# Fitting a minibinder to a winged helix protein

The binder covered a largely helical surface of a winged helix DNA-binding protein from Sphingomonas. Leucine and alanine side chains there lay among arginines, with strands and loops alongside. The binder was a minibinder of 94 residues.

Target sequence: MTTLSISSYVMAPAPRRPTPSAAPRRSVSDGIIDVAQRAYALNERRTALMGEGLFGDPAWNIMLDLFLSECEGRPLCVTSVCVGARASSATALRYIALLRARGLLDRIADTVDKRRTYVRLTDRGWNAMVDLLDGERGAEAERSGRRGRAAR

Starting binder: GIRELIERGLDAAREFFTEEEIEELFREGGEDEFELSEEEMEAVRQAAAEVAAEIASRRARMEEEGEPSEEDEEELFLLAMELIFLINILENHQ

Co-folded model of the target and the binder:
């Protein structure tokens, strides 16, 4: 009985919940948001084309999903974070615990419905993601400039 | 200390999971062996204590109110799983 319940959480997709109260949006340049959105789309396409479970990058997926959610003011509950990790819920929960231990994310209680808990980046986690994505934005711009000239 | 926190966490988890299930969750949590600083380990200890306290608080409310919703039960179950993974981190650091 109880083993079946754990297996369900390992295999079952988490239900998405509507967000009754918006979180404040974090401000960042559109260029950095664009890099993050493309990275997210690439991860989705990778899974669609090659299948789940082949590429183990749950911590990155969690951080990226949280980054985009906070740009949009869209808080994520734990179950939504688990879906975005693209791994089993058990694996996602372990990485949430590890990322929390590293001071990169934390749990926040919902001020409207205190039975709900959301996950958010700490300032340290947010700043790390901004720094990372800003570096990639600059590299992409330089590559695009070279290709634009070559395409003539 | 840490040993007492681990024991209390496991006692709380045993209210939701059998010993076989706890062992399965430890295996599912993987065998990450990266080092955590003393500051990071303190954050893990504090997180484990916080999660254990939240579990107790929610159980007290659910007993007082008498008919927990499916959402209440799901949130409690997720907290219990999180506690297991936090305890696993503490054990791997011993």
């Amino acid at each position: 009985m109880t083993t079946l319940s754990i297996s369900s959480y390992v295999m079952a997709p988490a239900p998405r919940r509507p967000t009754p109260s918006a979180a404040p949006r974090r401000s960042v340049s559109d260029g950095i948001i664009d890099v993050a959105q493309r990275a997210y789309a690439l991860n989705e396409r990778r899974t669609a084309l090659m299948g789940e479970g082949l590429f183990g990058d749950p911590a990155w997926n969690i951080m990226l999903d949280l980054f985009l959610s906070e740009c949009e003011g869209r808080p994520l509950c734990v179950t939504s974070v688990c879906v975005g990790a693209r791994a089993s819920s058990a694996t996602a929960l372990r990485y949430i615990a590890l990322l929390r231990a590293r001071g990169l994310l934390d749990r926040i209680a919902d001020t409207v419905d205190k039975r709900r808990t959301y996950v958010r980046l700490t300032d340290r986690g947010w700043n790390a993601m901004v720094d990372l994505l800003d570096g990639e934005r600059g590299a992409e711009a330089e590559r695009s400039g070279r290709r634009g000239r070559a395409a003539r | 200390g840490i040993r007492e926190l681990i024991e209390r966490g496991l006692d709380a988890a045993r209210e939701f999971f059998t010993e076989e299930e706890i062992e399965e969750l430890f295996r599912e949590g993987g065998e990450d062996e990266f080092e955590l600083s003393e500051e990071e380990m303190e954050a893990v200890r504090q997180a484990a204590a916080e999660v254990a306290a939240e579990i107790a608080s929610r159980r007290a409310r659910m007993e007082e109110e008498g008919e927990p919703s499916e959402e209440d039960e799901e949130e409690l179950f997720l907290l219990a799983m999180e506690l297991i993974f936090l305890i696993n981190i503490l054990e791997n650091h011993q």

All structures and outcomes here were computed, and none was confirmed by experiment.

## Contacts around the target's N-terminus

The first mutant was D32S+V44S+M81E. Binder D32 had formed a salt bridge with target R94, V44 had touched target A101, and M81 had rested against target Y9, A90 and L93. The combination was predicted to weaken binding, and no reliable complex emerged. Placing a charge against nonpolar residues may have been costly, although the edits were not tested separately.

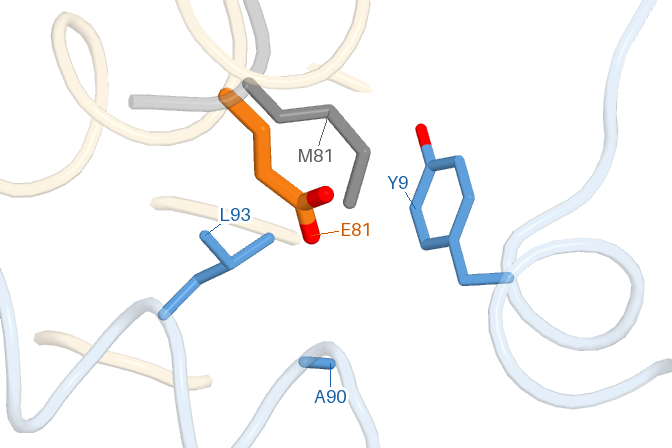
Binder edit M81E beside target Y9, A90 and L93, with the old side chain gray, the new one orange and target residues blue. In every panel, a dashed line is a polar contact in that particular model; the discussion ignores those that don't recur across predictions.

F77V shrank a helix 4 ring that had lain against target S5 and Y9. By prediction, it probably made no difference to binding, and it was not kept. Valine still reached target Y9 and picked up L4, suggesting that a smaller nonpolar group sufficed.

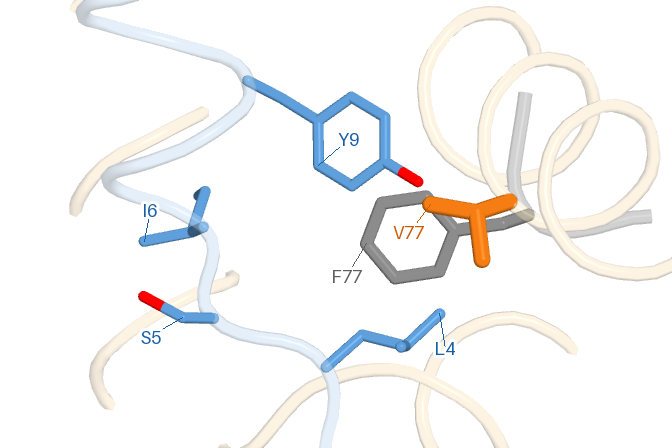
Binder edit F77V near target L4, S5, I6 and Y9.

E21N replaced a helix 2 glutamate touching target I6. Set against the best design so far, still the starting one, its predicted binding was indistinguishable. Asparagine kept the contact, so the charge appeared dispensable. The edit was dropped.

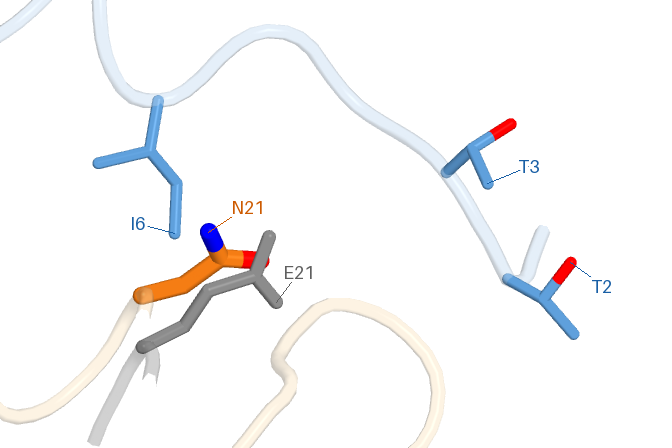
Binder edit E21N near target T2, T3 and I6.

E21W put tryptophan in place of that same glutamate beside target I6. Predicted affinity stood below that of the starting design, and the binder could not be placed with confidence. Since asparagine had been tolerated, the bulky ring may have been hard to accommodate.

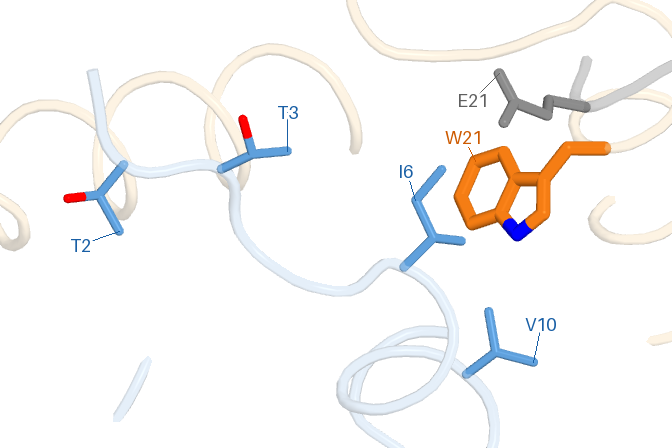
Binder edit E21W near target T2, T3, I6 and V10.

## Helix 3 and its neighbours

In E50W+R61Y, binder E50 had formed a salt bridge with target R100, while R61 had lacked a lasting contact. The pair strengthened predicted binding and was carried forward. W50 lay against target R107 and T117, and Y61 against target R115. Aromatic rings can sit well along arginine side chains, which may have outweighed losing the salt bridges of binder E50 and D32.

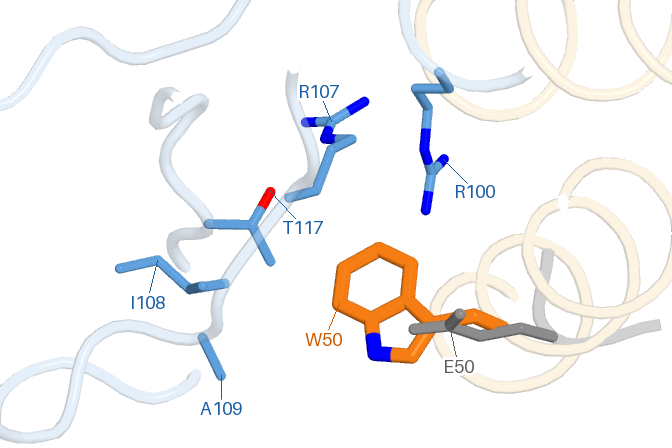
Binder edit E50W near target R100, R107 and T117.

A43N changed an alanine that had only grazed target R100 and A101. By prediction, it probably improved binding by a large margin, and it was kept. Asparagine rested against target A101 and hydrogen-bonded to its backbone. Carbonyls near a helix end often lack partners within the helix, so a short amide plausibly suited this spot.

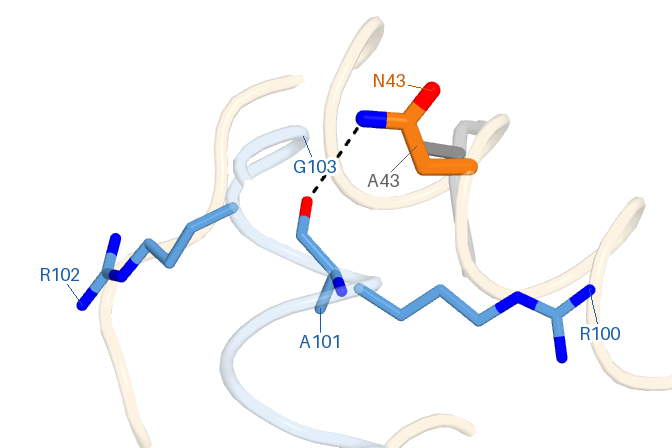
Binder edit A43N near target R100, A101, R102 and G103.

Next came G29I+R58L+H93G. Binder G29 had brushed target R94, R58 had touched target R115 and hydrogen-bonded to its backbone, and H93 had no regular partner. Against the best design so far, predicted binding was inferior. I29 met target R94 and L58 stayed against R115, but the hydrogen bonds from binder 58 and the backbone of binder E28 disappeared. Crowding near target R94 was one possible cause.

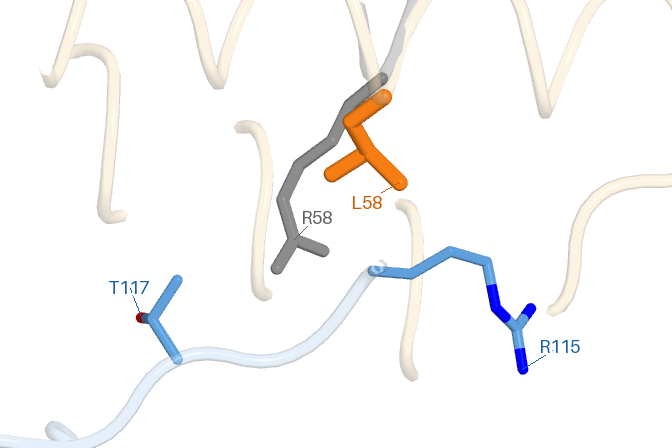
Binder edit R58L near target R115 and T117.

In E28Q+L36F+W50Q, the backbone of binder E28 had hydrogen-bonded to target R94, L36 had skimmed target A101 and R102, and W50 had lain against target R107 and T117. Predicted affinity stood above that of the best design so far, and all three edits were kept. F36 settled against target L98, A101 and R102, while Q50 hydrogen-bonded to target R100 and the backbone of R107. Q28 made only faint contact. Fuller packing and the new hydrogen bonds could both have helped.

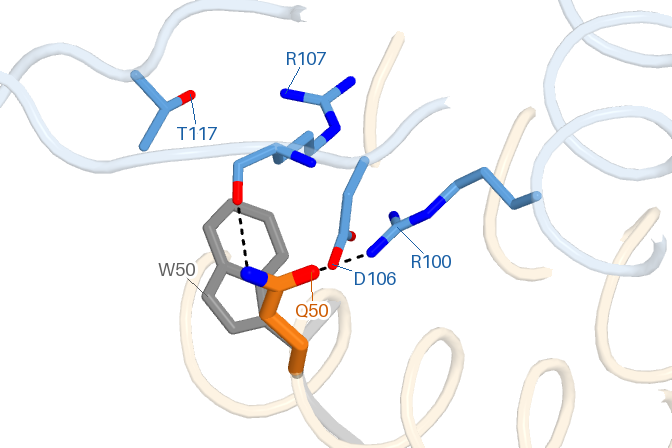
Binder edit W50Q near target R100, D106, R107 and T117.

## Helix 1 and the rim of the interface

E15Q+R58L+E74R altered binder E15, which had no stable contact, R58, bonded to the backbone of target R115, and E74, which touched target T79. It left predicted binding unchanged and was set aside. L58 lost contact, R74 lay against target Y9, and binder E54 gained a salt bridge with target R107. The hydrogen bond from binder R58 thus seemed expendable, or at least replaceable.

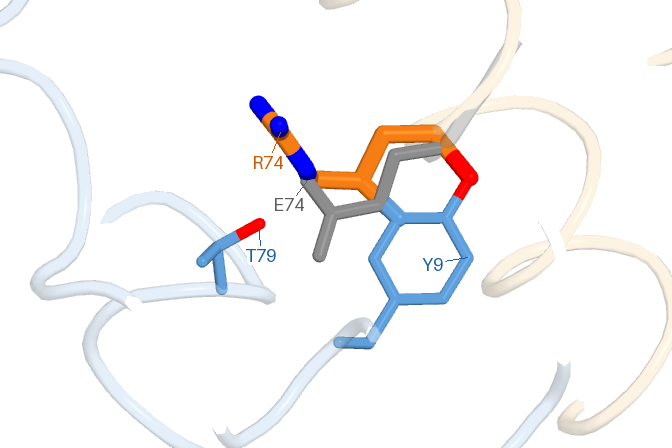
Binder edit E74R near target Y9 and T79, with the old binder overlaid on the new pose.

D11A removed a helix 1 charge with no persistent target partner. It probably made no difference to predicted binding and was not retained. Alanine found no partner either, as expected away from the interface.

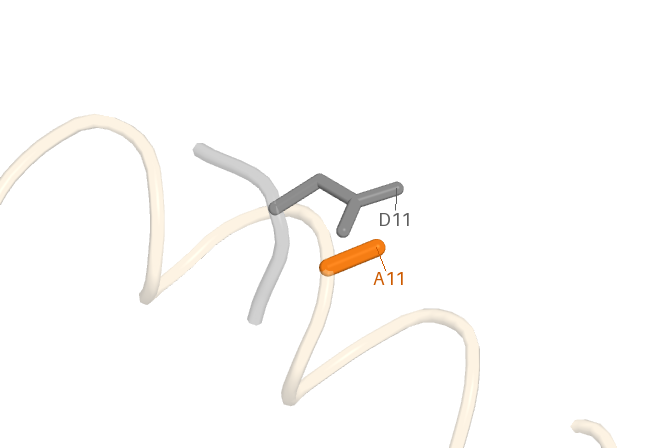
Binder edit D11A, with no target residue near enough to draw.

## The face of the target helix and its flanks

In F34M+E39Q+L86G, binder F34 had touched target L98, E39 had no consistent contact, and L86 had covered target A97. Compared with the best design so far, predicted binding was far inferior. M34 still met target L98, but G86 scarcely reached A97. Glycine may have both left a gap and loosened helix 4.

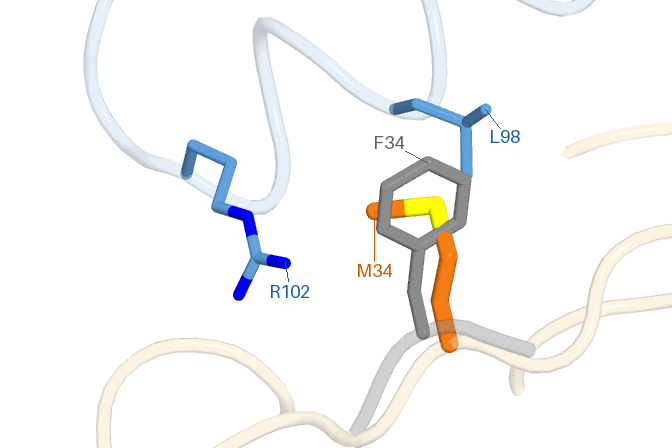
Binder edit F34M near target L98 and R102.

A47S+L78I+F85G followed. Binder A47 had touched target R100, L78 had met target V78, T79 and L93, and F85 had spanned target A90, L93 and R94. Predicted affinity stood far below that of the best design so far. S47 hydrogen-bonded to target R100, but binder Q50 no longer did. I78 lost target L93, and G85 merely brushed A97. Uncovering the nonpolar patch around target L93 was a likely cause.

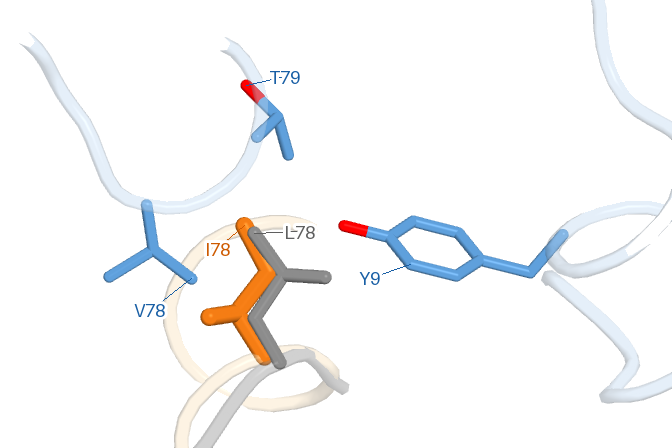
Binder edit L78I near target Y9, V78 and T79, with the old binder overlaid on the new pose.

In E35K+E54A+E75D, the backbone of binder E35 had hydrogen-bonded to target R102, E54 had touched and hydrogen-bonded to target T117, and E75 had grazed target C77 and T79. The edits left predicted binding unchanged and were not kept. K35 preserved the backbone bond, which needs no particular side chain. A54 lost contact, perhaps offset by a salt bridge from binder D75 to target R17.

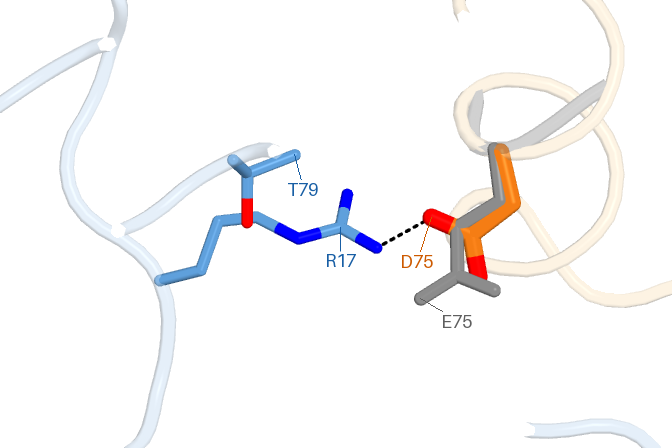
Binder edit E75D near target R17 and T79, with the old binder overlaid on the new pose.

F36Y+R58Y+L86A changed binder F36, against target L98, A101 and R102, along with R58, bonded to the backbone of target R115, and L86, over target A97. By prediction, it probably impaired binding severely. Y36 retained only target A101, Y58 and A86 made faint contacts, and binder E35 lost its bond to target R102. Both mutants that shortened binder L86 had fared very poorly, hinting that its bulk mattered, though neither isolated it.

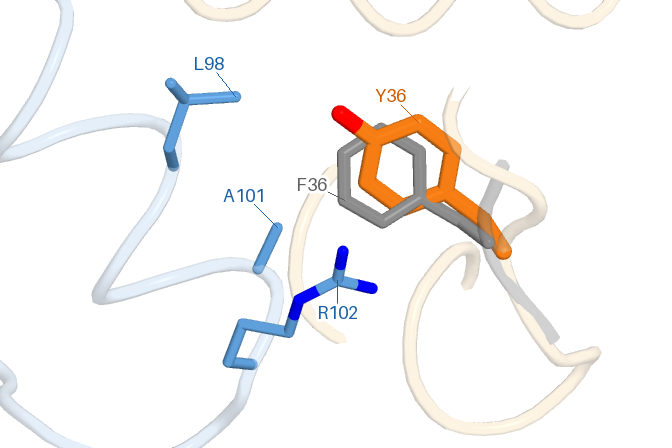
Binder edit F36Y near target L98, A101 and R102, with the old binder overlaid on the new pose.

In A47L+V51I+L78I, binder A47 had rested on target R100, V51 had brushed it, and L78 had touched target V78, T79 and L93. Against the best design so far, predicted binding was inferior. L47 and I51 stayed by target R100, and I78 lost T79. Binder F36 left target L98, while binder E40 and N43 no longer nestled against A101. Added bulk may have shifted helix 3, though isoleucine at binder 78 had also lost a contact in its earlier mutant.

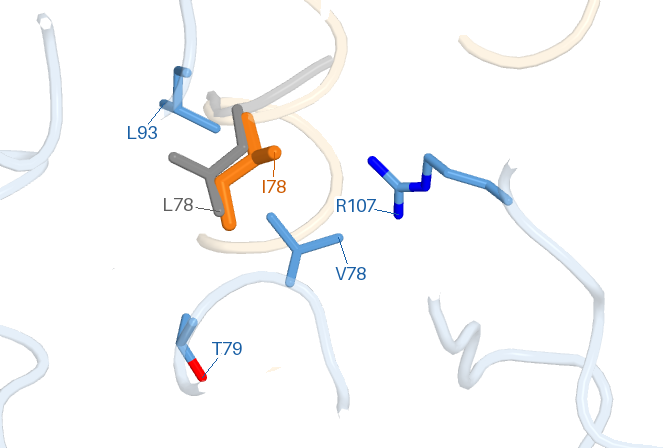
Binder edit L78I near target V78, T79, L93 and R107, with the old binder overlaid on the new pose.

In F34L+E73R+L79T, binder F34 had touched target L98, E73 had no steady partner, and L79 had leaned on target R107. Predicted affinity stood above that of the best design so far, and the edits were kept. L34 still met target L98, and R73 remained unengaged. T79 hydrogen-bonded to target R107, which also gained a salt bridge from binder E54. Better polar pairing of that arginine may explain the gain, despite the like charge of binder R58 nearby.

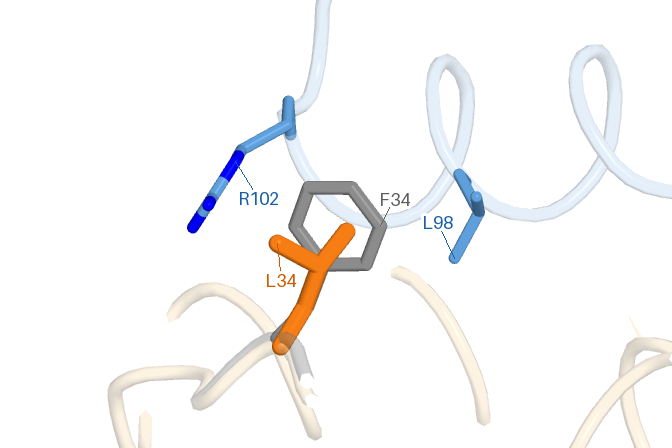
Binder edit F34L near target L98 and R102, with the old binder overlaid on the new pose.

## What the target wants from a binder

That mutant was the best overall, carrying E28Q+F34L+L36F+A43N+E50Q+R61Y+E73R+L79T relative to the start. Its predicted binding was far better than that of the starting design, and its interface was modelled with confidence.

Final binder: GIRELIERGLDAAREFFTEEEIEELFRQGGEDELEFSEEEMENVRQAAAQVAAEIASRRAYMEEEGEPSEEDREELFLTAMELIFLINILENHQ

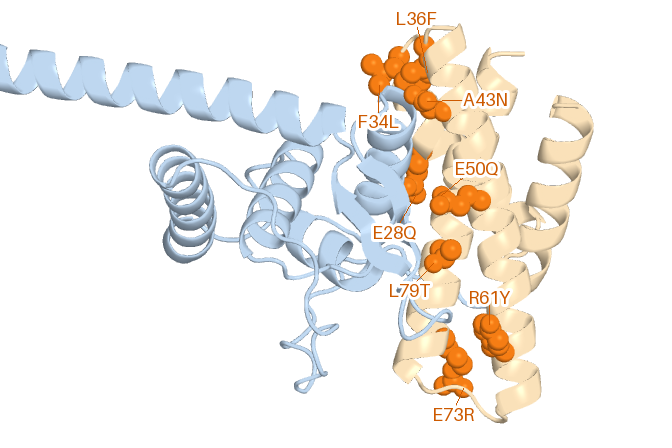
The final complex, with the target pale blue, the binder pale orange and side chains differing from the start as orange spheres.

The predictions favored substantial nonpolar side chains over target A90, L93, A97 and L98, supplied by binder L78, M81, F85, L86, L34 and F36. The clearest single gain came from asparagine at binder 43, bonding to the backbone of target A101.

Around that core, they favored polar or acidic partners for the target's arginines: binder Q50 and E82 for R100, binder E54, T79 and E82 for R107, and binder E40 for R102. Binder Y61 offered a ring to target R115. Binder 11 and 77 tolerated smaller side chains.

The predictions disfavored tryptophan at binder 21. They also disfavored combinations that shortened binder 85 or 86, charged 81, enlarged 29, or put leucine at 47, isoleucine at 78 or tyrosine at 36, although none of those edits was tested alone.